Nanobody mutations against a percomorph chemokine-domain protein

The surface this nanobody covers is made of loops and a short helical stretch, where exposed hydrophobic side chains lie beside acidic ones. It belongs to a chemokine interleukin-8-like domain-containing protein from the Percomorphaceae, and the sequence used may be just one domain of that protein.

Target sequence: MSLKILSIALLLLSSCCHSSARPGSKSPCCAVVTSVDMSPEVVGQTYSEQAARGPCVKAIIFNTEFGALCADPDARWVKDLTAKMMKV

Starting nanobody (VHH): EVQLVESGGGVVQPGGSLRLSCAASGSIYDIKLMAWYRQAPGKQRELVALITSRGFIGSADSVKGRFTISRVNAKDTVYLQMNSLRPEDTALYYCYMTQKRYDELSDYWGQGTLVTVSS

A model of the two together, with the target as the first chain:
């Protein structure tokens, strides 16, 4: 592995672990998803899908009172909930 | 601005217990969610447990039955009671908060508190 690749990887890890990595700003995409059942917190009747691309992972995006929720498409609760909602 | 200060980390033997605390201070408006995340060396940061302003509690499957998140409303403080600790729970534990002011949501992270579970 070249020194430049290692330096970029260390820089990305440092930026990822920075204590103020996203203080109140929007994230461009879901980079991580959760399988935690958040059905009770989902609001509205719509969801969206994100295809895997670059740093972004395949995700179902729900709305909540605390912002966009990046959910694991393979989780049972996600499949059950999206069956009742409209994809946008 | 909000500051989140974690405490309670340390070294503990497998099977032991620790209680993490996170105090929020500064410009507190309408806290919507408080959570604990953790990151082990070489791994991605992962959600451990969360509690919402509506009283919903969620946790990762790997910690269900062992970790309990709670919140003291009057103090803007969240706790993580960790029981039956395992070596795989070794990680830097971060407090996280989302709050709302008017129509704007803001996210805040603590500096982290280290938990080491080893013999």
């Amino acid at each position: 592995m070249s020194l430049k690749i290692l330096s970029i990887a260390l820089l990305l890890l440092s930026s990822c672990c920075h204590s103020s990595a996203r203080p109140g700003s929007k994230s461009p995409c879901c980079a991580v998803v959760t399988s935690v059942d958040m059905s009770p917190e989902v609001v509205g009747q719509t969801y969206s899908e994100q295809a895997a691309r670059g740093p972004c992972v395949k995700a179902i995006i729900f709305n909540t009172e605390f912002g966009a929720l990046c959910a694991d498409p393979d989780a049972r609760w996600v499949k059950d909930l999206t069956a009742k909602m409209m994809k946008v | 601005e909000v500051q989140l200060v974690e405490s309670g980390g340390g070294v503990v033997q497998p099977g032991g217990s620790l209680r993490l605390s996170c105090a929020a201070s500064g410009s507190i408006y309408d806290i919507k969610l408080m959570a604990w995340y953790r990151q082990a060396p070489g791994k991605q940061r992962e959600l451990v447990a969360l509690i919402t302003s509506r009283g919903f509690i969620g946790s990762a499957d790997s910690v269900k039955g062992r970790f309990t998140i709670s919140r003291v409303n009057a103090k803007d403080t969240v706790y993580l009671q960790m029981n039956s600790l395992r070596p795989e729970d070794t990680a830097l534990y971060y407090c996280y908060m989302t709050q709302k002011r008017y129509d704007e949501l803001s996210d805040y992270w603590g500096q982290g508190t280290l938990v080491t579970v080893s013999s």

Residues are numbered sequentially along each chain, with no antibody numbering scheme. All structures and outcomes here are computational predictions, and none is an experimental measurement.

At the start, binder L33 in CDR1 and L105 in CDR3 rest against target F66. In CDR2, L50 meets target M38, F56 lies across M38, P40 and E41, and T52 hydrogen-bonds to E41 while also touching F66. Salt bridges join binder K32 to target E65 and binder D107 to target R22. Each variant is made from the running best, initially this design, and compared with it.

Variant 1. T98V in CDR3 is expected to enhance affinity. Threonine only grazes target F66, whereas valine sits against both F66 and R22. The mutation replaces a hydroxyl with a methyl while keeping the branched shape, which probably suits the neighboring aromatic ring. Binder D107 loses its salt bridge to R22, but the variant still becomes the running best.

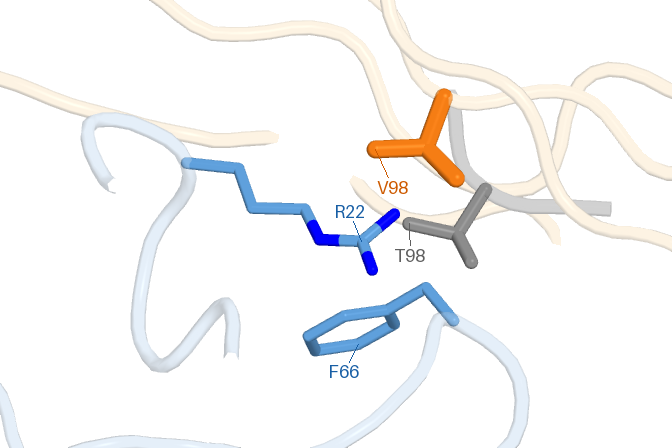
T98V beside target R22 and F66, with the old side chain in gray, the new one in orange and target residues in blue. The close-ups each come from a single predicted structure, whose polar contacts are dashed; the text follows the consensus of the predictions, so the two can differ.

Variant 2. F56K in CDR2 brings a large predicted loss. Phenylalanine spans target M38, P40 and E41, and with lysine the complex has no reliable modelled arrangement. The likely cost is the broad nonpolar face of the ring, which a flexible, charged chain cannot supply. F56 stays.

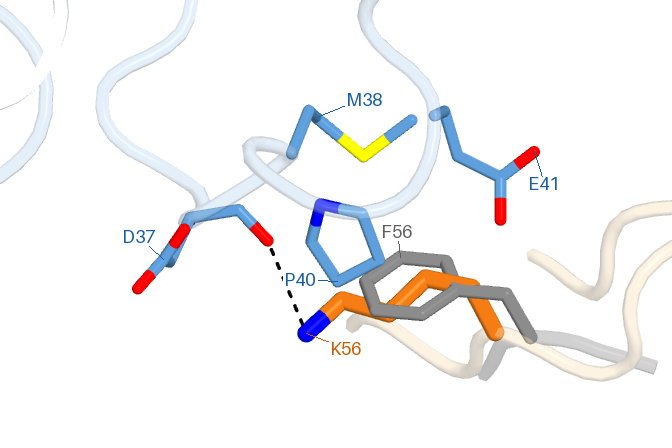
F56K with target D37, M38, P40 and E41.

Variant 3. With L33N in CDR1, predicted affinity falls. Leucine touches target P23 and F66, while asparagine keeps only F66. The binder repositions, bringing its I31 against F66, but K32 and T52 leave that ring and K32 loses its salt bridge to E65. A short polar amide seems a poorer partner for F66 than leucine, which is retained.

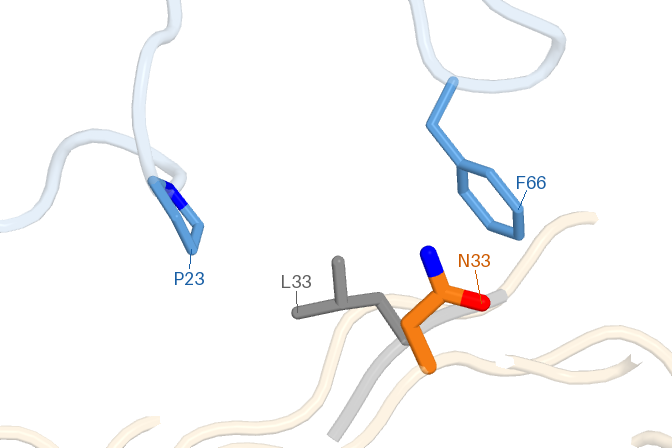
L33N with target P23 and F66.

Variant 4. L33P comes out far behind in the prediction. The leucine contacts with target P23 and F66 give way to a model too uncertain to interpret. Proline has little reach, lacks a backbone NH and restricts the chain, so it may disturb both the packing and the shape of CDR1. It is not kept.

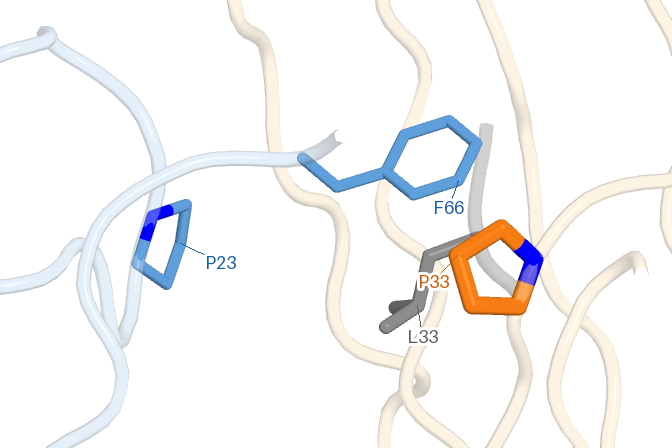
L33P with target P23 and F66.

Variant 5. L50I/Y96E, in CDR2 and CDR3 respectively, is predicted to stabilize the complex. In an altered pose, isoleucine keeps the leucine contact with target M38 but not the one with P23. Y96 lies against target R22 and hydrogen-bonds to its backbone, whereas E96 has no persistent partner. These lost contacts do not explain the gain, and neither mutation can be credited alone. Both enter the running best.

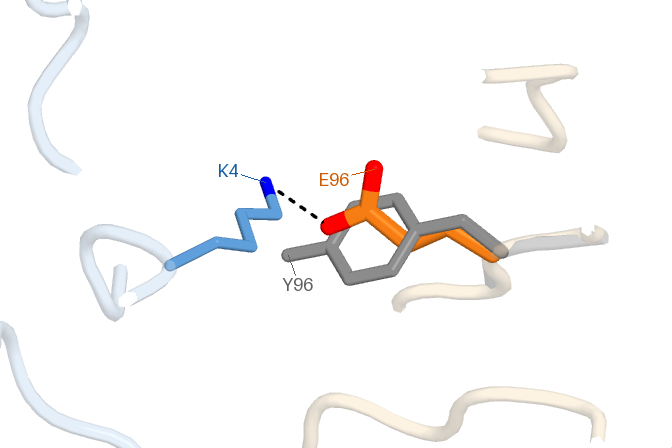
Y96E near target K4, with the old binder laid onto the new pose.

Variant 6. Predicted affinity drops with E96Y/L105T, both in CDR3. The restored tyrosine returns to target R22, but threonine at 105 only brushes F66, where leucine makes firm contact. The binder moves, and its K100 gains a hydrogen bond to the backbone of target E65. Thinner coverage of F66 is a plausible cause, although the reversal at 96 may also contribute. Neither mutation is carried forward.

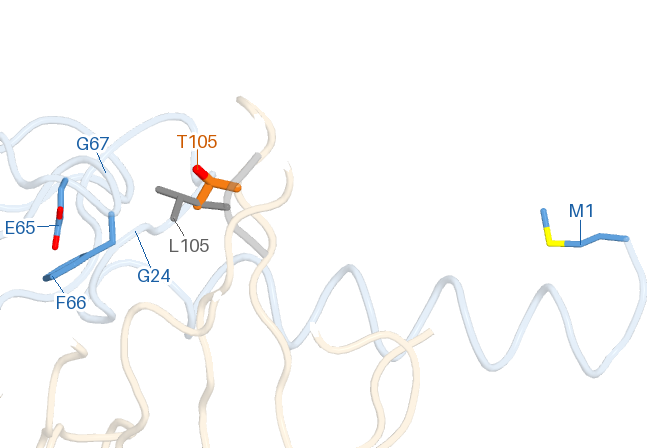
L105T with target M1, G24, E65, F66 and G67.

Variant 7. K32F in CDR1 is expected to reduce affinity sharply. Lysine forms a salt bridge with target E65 and leans on F66. Phenylalanine touches both residues but cannot pair with the charge, and binder V98 comes away from F66 as the pose adjusts. A rigid, bulky ring may fit poorly beside a carboxylate where flexible lysine is comfortable. K32 remains.

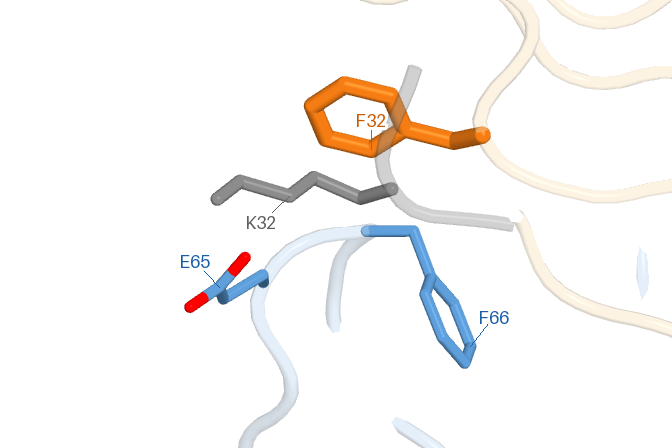
K32F with target E65 and F66.

Variant 8. F56A is predicted to destabilize the complex severely. Alanine removes the ring that covers target M38, P40 and E41, and the binder can no longer be placed with confidence. Since no charge is introduced, the result suggests that the ring itself matters. The running best is unchanged.

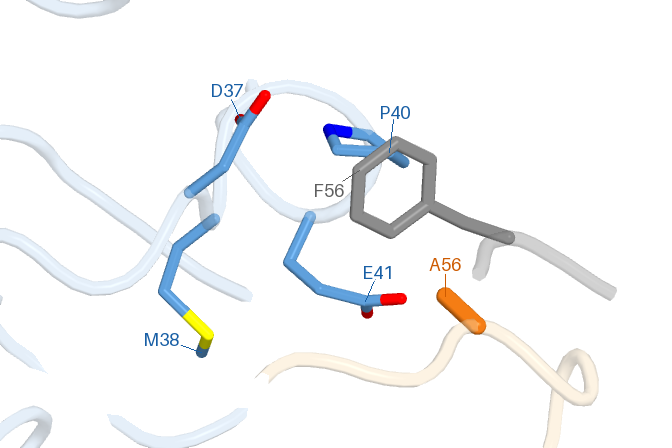
F56A with target D37, M38, P40 and E41.

Variant 9. F56K, now made on the design carrying L50I/Y96E, again gives a large predicted loss. This time the model offers an interpretable, displaced pose, in which lysine reaches target P40 and E41 but misses M38. Being near an acidic residue apparently does not compensate for the lost nonpolar surface, and phenylalanine is kept.

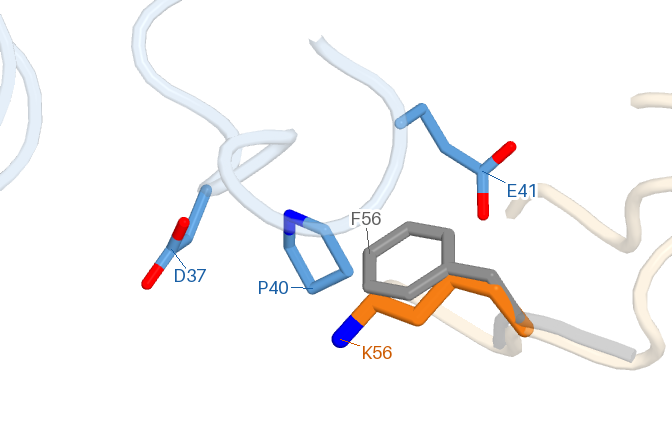
F56K with target D37, P40 and E41, with the old binder laid onto the new pose.

Variant 10. S106T in CDR3 leaves predicted affinity about the same. Serine has no lasting contact with the target, and the slightly larger threonine only skims R22 and P23. Binder V98 loses touch with F66 as the pose changes, with no clear net cost. Position 106 looks peripheral, and the running best keeps serine.

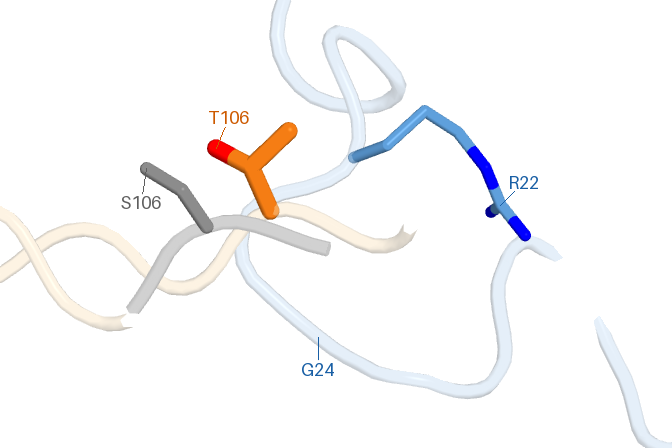
S106T with target R22 and G24.

Variant 11. V98F comes out behind in the prediction. Both side chains contact target F66, but with phenylalanine the binder settles differently and its L105 no longer reaches that residue. The larger ring may crowd a space shared by several binder side chains, trading away an existing contact. Valine stays.

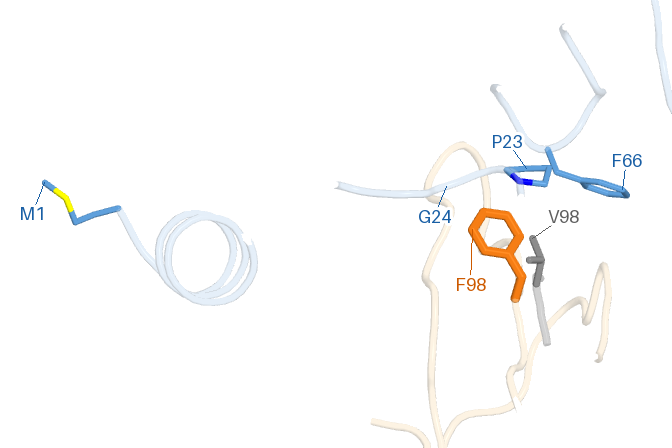
V98F with target M1, P23, G24 and F66.

Variant 12. T52S in CDR2 is roughly neutral in the prediction. Serine keeps the hydrogen bond to target E41 in an adjusted pose, while giving up threonine's packing against E41 and F66. The methyl group therefore seems dispensable, and the shared hydroxyl may be the useful part. T52 is retained.

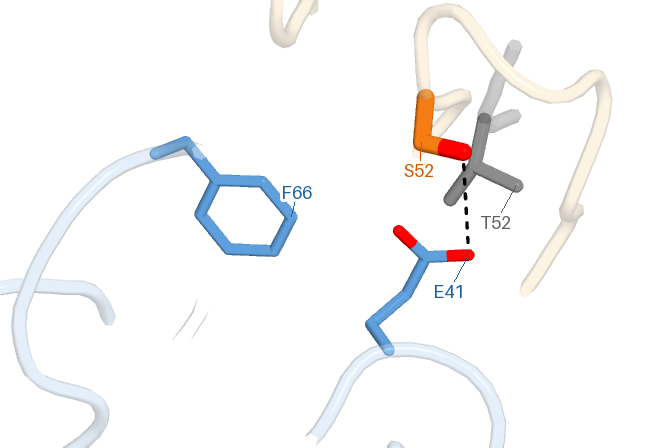
T52S with target E41 and F66.

Variant 13. V98I makes little difference to predicted affinity. The binder shifts, but isoleucine meets target F66 as valine does. Both are nonpolar and branch at the beta carbon, and the extra carbon appears to be accommodated without benefit. The running best keeps V98.

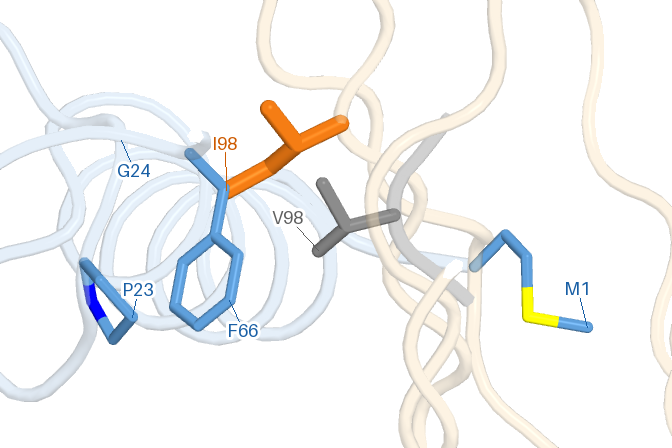
V98I with target M1, P23, G24 and F66.

Variant 14. V98L is expected to reduce affinity. Leucine also contacts target F66, but the pose changes and binder K32 loses its salt bridge to E65. Since leucine and isoleucine are the same size, shape is the likelier explanation: branching farther from the backbone may fit this space less well. The mutation is dropped.

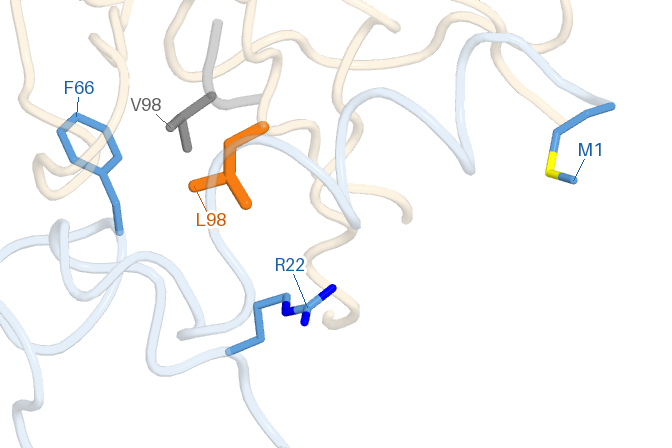
V98L with target M1, R22 and F66.

Variant 15. D30S in CDR1 gives neither a clear predicted gain nor a loss. Neither aspartate nor serine holds a contact with the target. The binder repositions and the salt bridge from its K32 to target E65 disappears, which suggests that this bridge alone does not account for the outcomes of other variants that lose it. D30 stays.

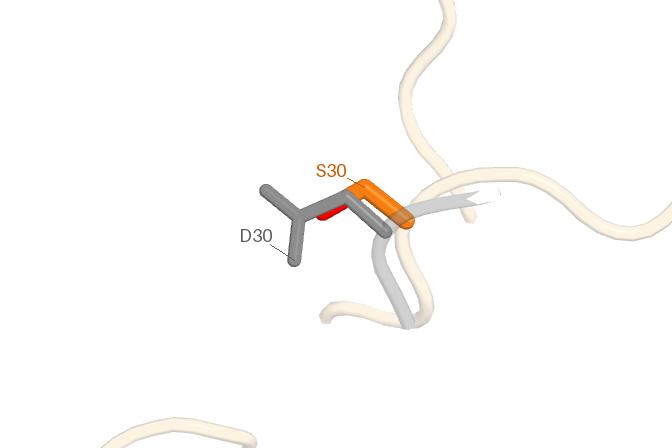
D30S, with no target residue close enough to be drawn.

Variant 16. With F56V/L105T, in CDR2 and CDR3, predicted affinity falls steeply. Valine touches target P40 and E41 but loses M38, threonine keeps only a glancing contact with F66, and binder V98 leaves F66 too. In the new pose, binder Y37 and E96 reach target R22, the latter with a salt bridge. These additions apparently cannot offset weaker packing at two hydrophobic sites, though the cost cannot be divided between the mutations. Both are discarded.

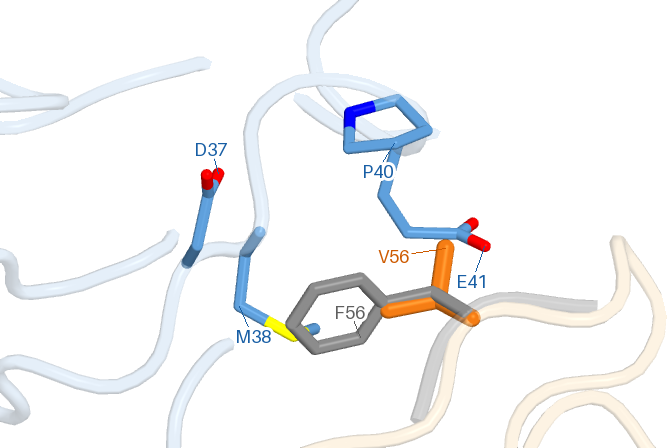
F56V with target D37, M38, P40 and E41, with the old binder laid onto the new pose.

Variant 17. L33M in CDR1 comes out ahead in the prediction. Like leucine, methionine rests against target F66, and the accompanying movement brings binder I50 onto that ring as well. The salt bridge from binder K32 to target E65 is lost. An unbranched, flexible hydrophobic chain may let the binder close around F66 more snugly. This variant becomes the running best.

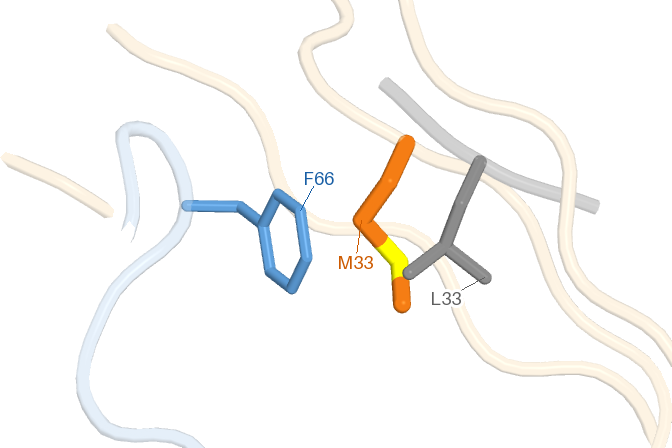
L33M with target F66.

Variant 18. M33G/R54Y, in CDR1 and CDR2, produces a large predicted loss. Glycine gives up methionine's contact with target F66. Arginine at 54 lightly touches target P40, E41, V43 and E65, while tyrosine settles against E65 alone. The pose changes and binder T52 loses its hydrogen bond to E41. Uncovering F66 and removing a positive charge near two glutamates could both contribute, and neither mutation is kept.

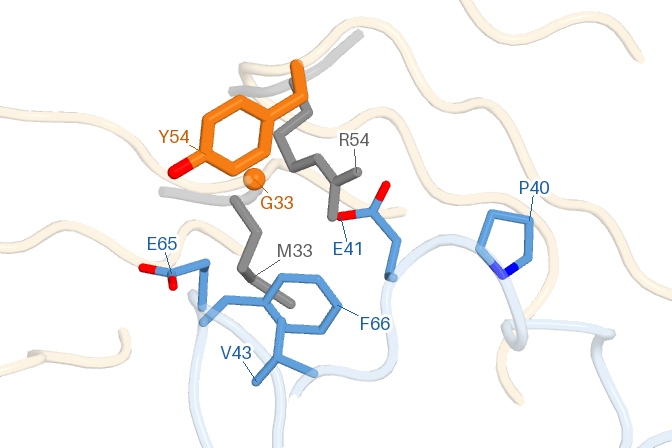
M33G/R54Y with target P40, E41, V43, E65 and F66.

Variant 19. F56P is expected to reduce affinity greatly. Proline makes no steady replacement for the ring's contacts with target M38, P40 and E41, and may also distort CDR2. In the rearranged complex, binder K32 and R54 form salt bridges to E65 and E41 respectively, and binder I57 meets E41. Added charge pairs again seem unable to stand in for phenylalanine, which stays.

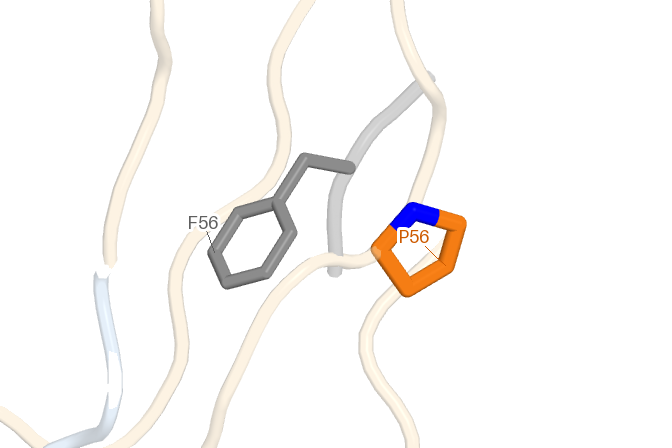
F56P with the old binder laid onto the new pose and no target residue close enough to be drawn.

The best design overall is variant 17, carrying L33M/L50I/Y96E/T98V. It comes out far ahead of the starting nanobody in the prediction, and its interface is modelled with confidence.

Final sequence: EVQLVESGGGVVQPGGSLRLSCAASGSIYDIKMMAWYRQAPGKQRELVAIITSRGFIGSADSVKGRFTISRVNAKDTVYLQMNSLRPEDTALYYCEMVQKRYDELSDYWGQGTLVTVSS

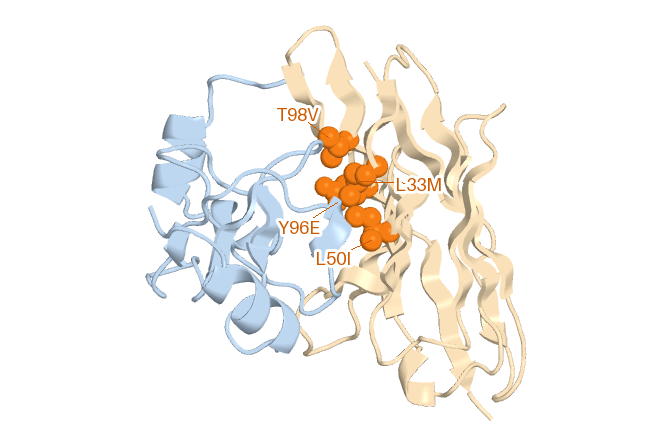
The whole final complex, with the target in pale blue, the binder in pale orange and side chains that differ from the start as orange spheres.

The predictions favor a binder that surrounds target F66 with well-fitted, largely nonpolar side chains. In the final model, binder K32, M33, I50, T52, V98 and L105 all contact that ring. Position 33 does best with methionine, followed by leucine, while asparagine and proline are disfavored. Position 98 prefers a beta-branched hydrophobic residue, valine or isoleucine, with valine ahead of threonine, leucine and phenylalanine. Leucine is the safer choice at 105, although threonine is only tested there alongside other mutations.

The other main site is target M38, P40 and E41, where the predictions strongly favor binder F56: every replacement tried, alone or paired, comes with a large predicted loss. Beside it, I50 contacts M38, and a small hydroxyl-bearing residue at 52, threonine or serine, hydrogen-bonds to E41. Framework L47 extends the interface to target T34 and V36, but its preferences are untested.

Lysine is favored over phenylalanine at binder position 32, even though its salt bridge is absent from the final model, and the mild changes tried at 30 and 106 make little predicted difference. Contacts with target R22 appear optional. Above all, the predictions argue against giving up the packing around F66 and M38 in exchange for salt bridges or hydrogen bonds elsewhere.